The target is RNA 2',3'-cyclic phosphodiesterase from Aquifex aeolicus.

Target sequence: MKVVRAFVGFFTSKSINEVAERIKKEVDLKIMGKWVEPQNVHMTLQFLGDITEAQAIEVIKNLQEISKKNIPFRIKYKGLGVFPDVKRPRVLWIGVSEGANKLTNLAKEVARLNAKKGIIPKNSKNFVPHVTICRIKSYDRKTLNELLRKYRTVEFGEDEVNKIALISSTLTSVGPIYTVVEEFYLGG

Starting nanobody sequence: QVQLVESGGGMVQPGGSLRLSCAASGFTFSSYDMSWVRRAPGKGPEWVSTIDSSGDYTYYADSVKGRFTISRDNAKNTLYLQMNSLKPEDTALYYCARDMAESGSGTDFDHWGQGTQVTVSS

Backbone model:
Amino acid sequence: MKVVRAFVGFFTSKSINEVAERIKKEVDLKIMGKWVEPQNVHMTLQFLGDITEAQAIEVIKNLQEISKKNIPFRIKYKGLGVFPDVKRPRVLWIGVSEGANKLTNLAKEVARLNAKKGIIPKNSKNFVPHVTICRIKSYDRKTLNELLRKYRTVEFGEDEVNKIALISSTLTSVGPIYTVVEEFYLGG
Amino acid sequence: QVQLVESGGGMVQPGGSLRLSCAASGFTFSSYDMSWVRRAPGKGPEWVSTIDSSGDYTYYADSVKGRFTISRDNAKNTLYLQMNSLKPEDTALYYCARDMAESGSGTDFDHWGQGTQVTVSS
Repeated sequence: MKVVRAFVGFFTSKSINEVAERIKKEVDLKIMGKWVEPQNVHMTLQFLGDITEAQAIEVIKNLQEISKKNIPFRIKYKGLGVFPDVKRPRVLWIGVSEGANKLTNLAKEVARLNAKKGIIPKNSKNFVPHVTICRIKSYDRKTLNELLRKYRTVEFGEDEVNKIALISSTLTSVGPIYTVVEEFYLGG
Repeated sequence: QVQLVESGGGMVQPGGSLRLSCAASGFTFSSYDMSWVRRAPGKGPEWVSTIDSSGDYTYYADSVKGRFTISRDNAKNTLYLQMNSLKPEDTALYYCARDMAESGSGTDFDHWGQGTQVTVSS
């Protein structure tokens, strides 16, 4: 059975795509890991994992339905955070202020439709809007704490959320390659 | 339904080794980060180690770095924890857990196994 690793989401605008590189330079090796390349910066609405072609077809049908029922909206990128928590920082991310509730509602609708008939099991209760900029392997605690404090109220940019996509990923020797399988513009 | 079944626990002397296994079913194992969590007698849960979905990134609590090695076999849907140089303070019930931190779900772990007991004593 042929599978592809995929998620539902969208790529971010150029205004924030280079934040990872700027922060990487600022921390000067005191936070090390996989820093996200500008072309790979994205918002995930639902991680799907490995899905079959049949499951992908159903996700695509669901995204088309969702796109008709939603209109474009603005989001503002603000602040830095970590998952799962500051004691165990594994992922460094950019947060969302304006539009966070609309993103959360969109993610819930995506998950709800994809869970129908057990096609994609529903497995998330709380969505936190975020844009990953680094998968942390090692860090200096003082540097990380100062970074999080410094950027707590900083706005990095904004986007209009006007499309949603099924995006597949393929790991290569130089990192992941993301391919848009299908995308739909939100109605309006 | 998600099932996680740990095995491989037992009694060993200090300095000994054990290899824990966790058989996963009911979900696409290769799509999820996985963790080991332990609970010592009378204490709350303590995170031990995490491995990302592909196996490329591993993370360890300071107390186990250099002694424990997490690994996974996505073809067999199995998570492993190789524990070397065991100490009495490693005595605990060890759980396999599906890790949700990267998904943005707001919870660390959404499913747990029943646990396997590791006892390190002279």

Every structure and binding effect you will meet here is computed, and none is measured.

## Mutant 1

We begin with S31T, D33Q, A101L and S105N, numbering each chain sequentially. Together they are predicted to weaken binding greatly.

In the starting binder, Ser31 and Asp33 of CDR1 make a hydrogen bond to target Asp50 and a salt bridge to target Arg90, respectively. In CDR3, Ala101 rests on target Pro84 and Ser105 on target Ser124. The mutant cannot be placed reliably, so losing the salt bridge is only a possible explanation. The start remains our baseline.

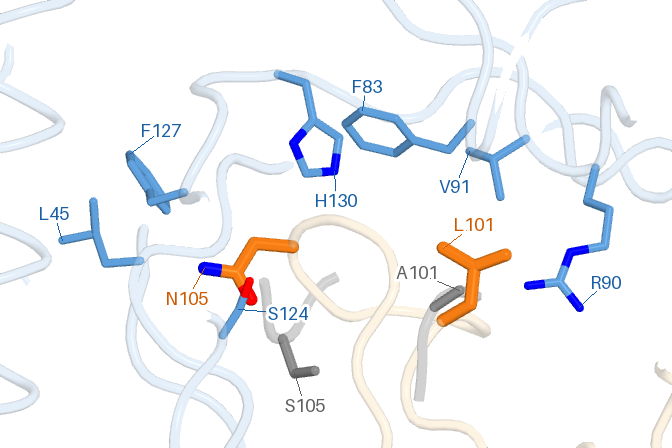
A101L and S105N near target Phe83, Arg90 and Phe127, with the old binder overlaid on the new pose, old side chains gray, new ones orange and target residues blue. Only one of the repeated predictions is pictured each time, with dashes for its possible hydrogen bonds; some don't hold up in repeat predictions, and the text doesn't count them.

## Mutant 2

Next come S31A, Y59Q, M100S and A101R, which are predicted to weaken binding.

The binder docks differently. Ala31 lacks the hydroxyl for the bond to target Asp50, and Gln59 in CDR2 trades tyrosine's contacts with target Arg90 and Ile136 for a bond to the Lys137 backbone. Ser100 and Arg101 find backbone hydrogen bonds, but Arg101 sits near target Lys34, where repulsion seems likely. We keep the baseline.

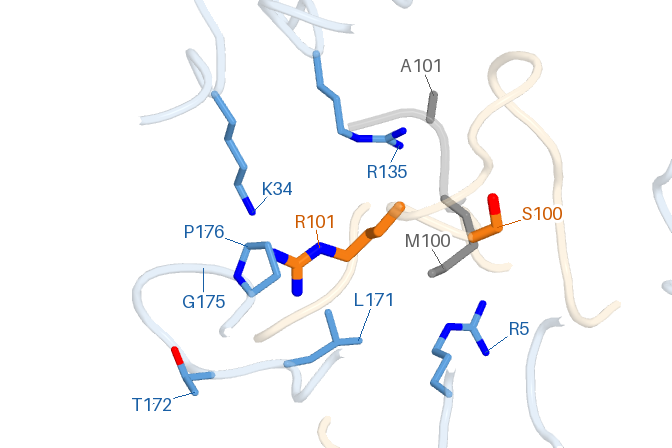
A101R and M100S near target Arg5, Lys34 and Arg135, with the old binder overlaid on the new pose.

## Mutant 3

With F27R, S31Y, S103Y and S105W, binding is predicted to strengthen greatly.

Three serines become aromatics. Tyr31 spreads over target Val3, Val4, Arg5 and Asp50, while Tyr103 meets target Phe47. Trp105 lies against target Ala107, Lys108, Ala111, Asn123 and Phe127, and hydrogen-bonds to the Leu45 backbone. The binder's unchanged Tyr32 also gains contacts, whereas Arg27 only grazes target Met1.

Burying more surface probably explains the gain, though we cannot credit any single ring. This becomes the baseline.

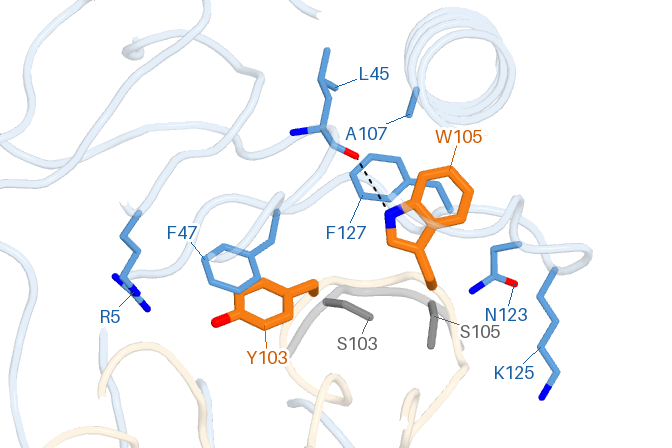
S105W and S103Y with target Leu45, Phe47, Ala107 and Phe127.

## Mutant 4

Now take R27F, S53P, S54E and K65E. The set is predicted to strengthen binding.

Pro53 in CDR2 settles against target Leu171, where serine had no lasting contact. The restored Phe27 only brushes target Asp50, but its neighbor Thr28 gains a backbone hydrogen bond to that residue, perhaps because CDR1 sits better. Glu54 hardly reaches the target, and framework position 65 stays clear. We carry all four forward.

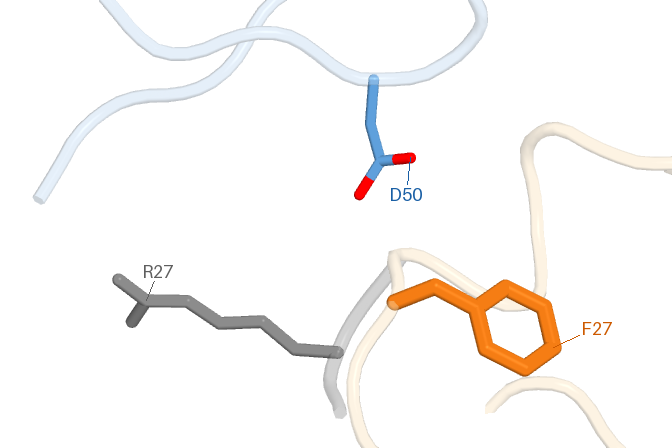
R27F beside target Asp50, with the old binder overlaid on the new pose.

## Mutant 5

D56E alone leaves predicted binding about the same.

In CDR2, Asp56 skims target Lys137, while the longer glutamate forms a salt bridge with target Lys34. Meanwhile, binder Tyr31 and Trp105 each lose some packing, which may offset the bridge. The baseline stands.

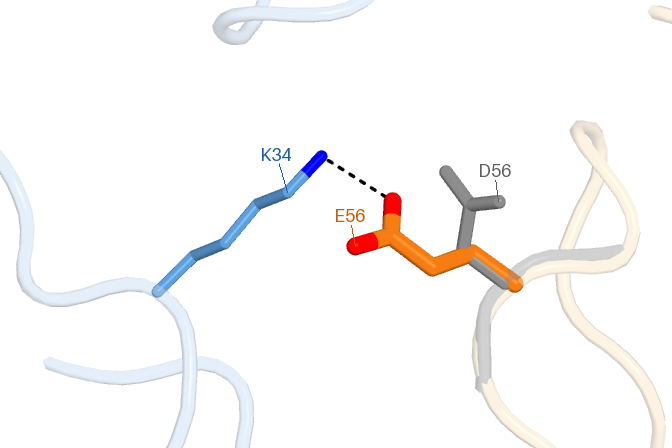
D56E beside target Lys34.

## Mutant 6

For Y31W, the prediction is essentially unchanged binding.

Tryptophan covers the same target patch, Val3 through Arg5 plus Asp50, without tyrosine's hydrogen bonds, and a few contacts elsewhere drop away. This suggests that aromatic coverage matters more here than those bonds. We stay with Tyr31.

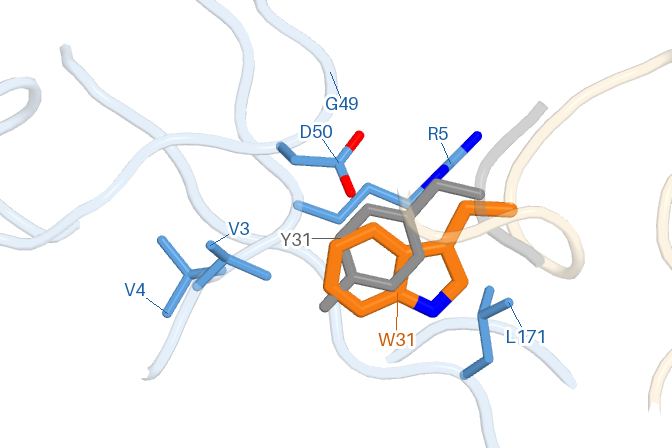
Y31W with target Val3, Val4, Arg5 and Asp50.

## Mutant 7

The swap P53S is predicted to make little difference to binding.

Serine retains only a light touch on target Leu171, while binder Asp56 picks up a salt bridge with target Lys34. Proline therefore seems dispensable to the gain in mutant 4, although it remains in the baseline.

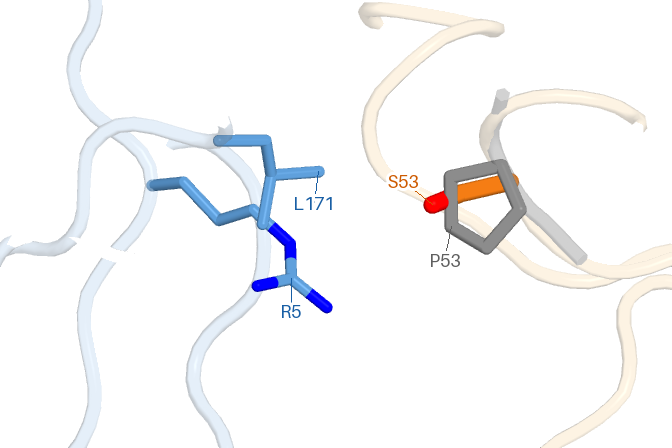
P53S near target Arg5 and Leu171.

## Mutant 8

Here we have D33W, T50W and M100W, and binding is predicted to weaken sharply.

The binder takes a different pose. Trp33 and Trp50 both lean on target Arg90, as Thr50 did, but Asp33's salt bridges to target Arg90 and Arg135 are gone. Trp100 extends beyond methionine's partner, target Phe47, to Arg5, Leu48 and Gly49. Lost charge pairing and excess bulk are both plausible causes. None of these swaps is kept.

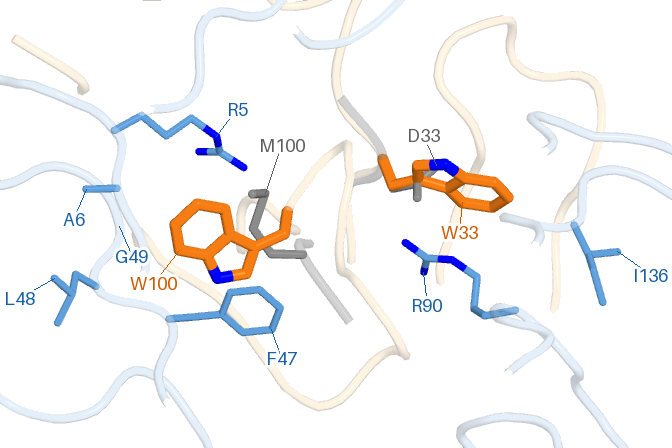
M100W and D33W near target Arg5, Phe47 and Arg90, with the old binder overlaid on the new pose.

## Mutant 9

Combining E54S, D56E and F109Y is predicted to strengthen binding slightly.

Glu56 forms a salt bridge with target Lys137, which the shorter aspartate scarcely reached. Ser54 gives up marginal contacts, and Tyr109 in CDR3 just brushes target Arg88. The bridge may help, but D56E alone was neutral, so the credit belongs to the set. This is our new baseline.

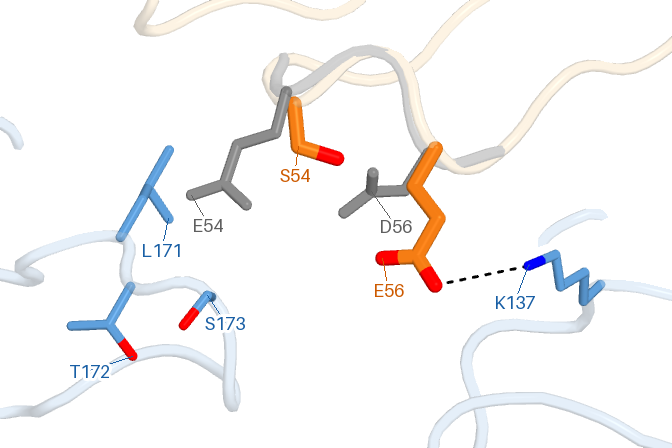
D56E and E54S with target Lys137, Leu171 and Thr172.

## Mutant 10

With E65K, predicted binding holds steady.

Neither side chain at this framework position engages the target, which probably explains why reversing the charge matters so little. Glu65 stays.

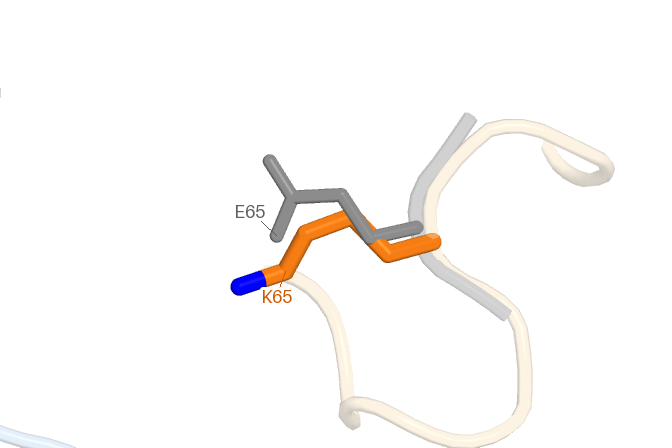
E65K, with no target residue close enough to draw.

## Mutant 11

The pair Y59Q and Y103F is predicted to weaken binding greatly.

Binder Tyr59 lay against target Arg90 and Ile136 and hydrogen-bonded to the Ile136 backbone, whereas glutamine makes only glancing contacts. Phe103, lacking the hydroxyl, meets target Arg5 instead of Phe47. The pose shifts, and binder Thr28 loses its hold on target Asp50.

Both mutants containing Y59Q fare worse, which suggests that the ring matters, but neither isolates it. The baseline is unchanged.

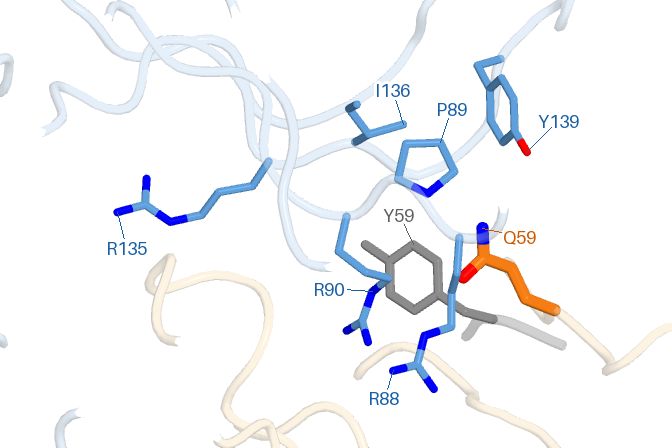
Y59Q with target Arg88, Arg90, Ile136 and Tyr139.

## Mutant 12

Now consider M100T by itself: binding is predicted to weaken sharply.

Met100 in CDR3 rests against target Phe47, while the short, branched threonine finds no stable partner. Binder Thr28 and Tyr31 lose contacts too, and new CDR2 contacts around target Lys34 evidently do not compensate. Methionine's flexible, nonpolar reach may help seat the wider interface. We retain it.

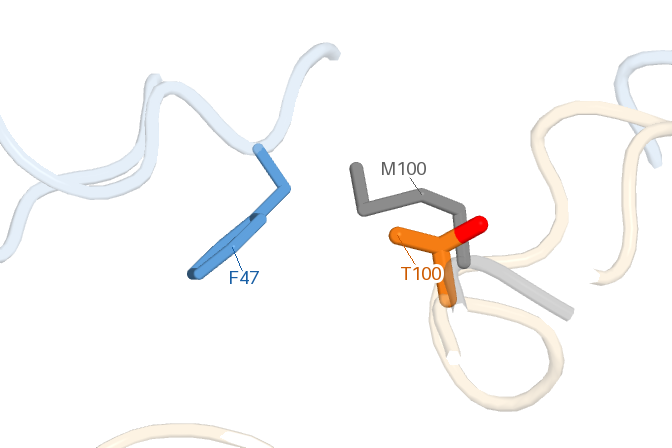
M100T beside target Phe47.

## Mutant 13

Together, E65K and D108E have little predicted effect on binding.

Position 65 remains out of contact. In CDR3, Glu108 preserves aspartate's salt bridge to target Arg88, although it approaches the like-charged target Asp85. Either acid seems adequate, and we keep the baseline.

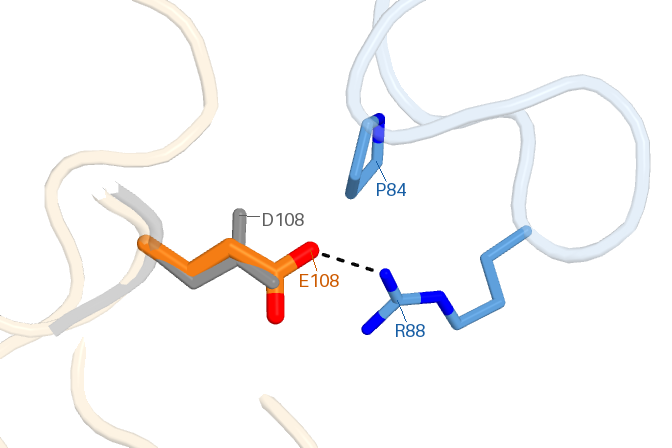
D108E with target Pro84 and Arg88.

## Mutant 14

For E65K, D108E and Y109F, predicted binding is about level with the baseline.

Lys65 touches nothing steadily on the target, Glu108 pairs with target Arg88, and Phe109 loses tyrosine's faint contact with that arginine. The hydroxyl appears to contribute little. These swaps are not carried forward.

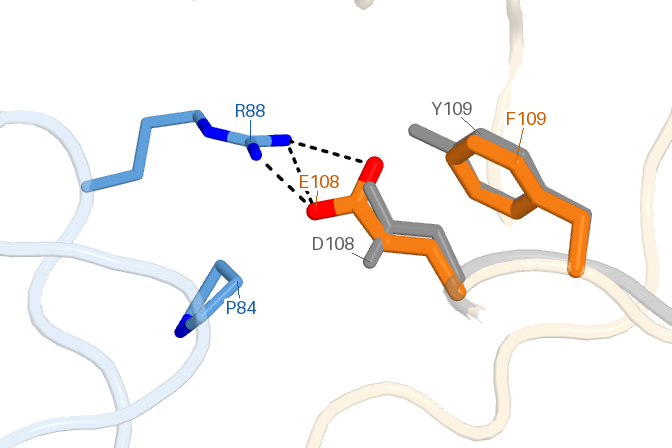
D108E and Y109F with target Pro84 and Arg88.

## What the predictions favor

The best design is mutant 9, predicted to bind far more strongly than the start. Its net swaps are S31Y, S53P, D56E, K65E, S103Y, S105W and F109Y.

Final sequence: QVQLVESGGGMVQPGGSLRLSCAASGFTFSYYDMSWVRRAPGKGPEWVSTIDPSGEYTYYADSVEGRFTISRDNAKNTLYLQMNSLKPEDTALYYCARDMAEYGWGTDYDHWGQGTQVTVSS

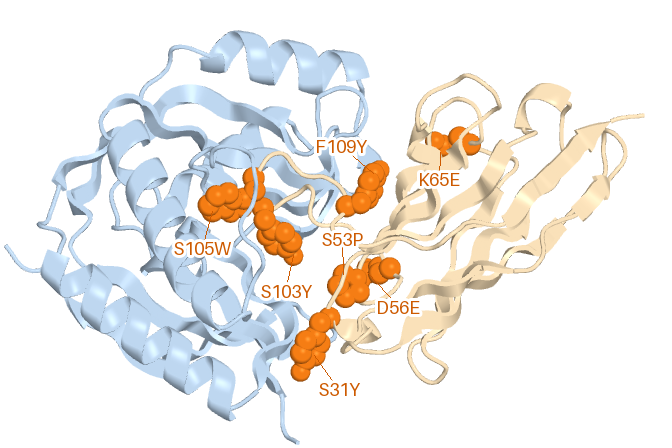
The final complex, with the target pale blue, the binder pale orange and side chains that differ from the start as orange spheres.

The predictions favor aromatics at binder positions 31, 103 and 105, which arrived together in the largest gain. Tyrosine or tryptophan at 31 covers the target's N-terminal strand, Tyr103 meets target Phe47, and Trp105 lies by target Ala107 and Phe127. Binder Thr28 and Tyr32 add hydrogen bonds to target Asp50. The clearest single-swap evidence supports Met100 against target Phe47, while support for Tyr59 is less direct.

They also favor acids facing the target's basic residues: binder Asp33, Asp99 and Glu102 around Arg90 and Arg135, and either acid at 108 opposite Arg88. Binder positions 53, 56, 65 and 109 tolerate the alternatives tried.

Avoid a short polar residue at 100, and be wary of removing the charge at 33, losing the ring at 59 or placing a positive charge at 101. Bulk alone is not enough either, since tryptophans together at 33, 50 and 100 are predicted to weaken binding greatly.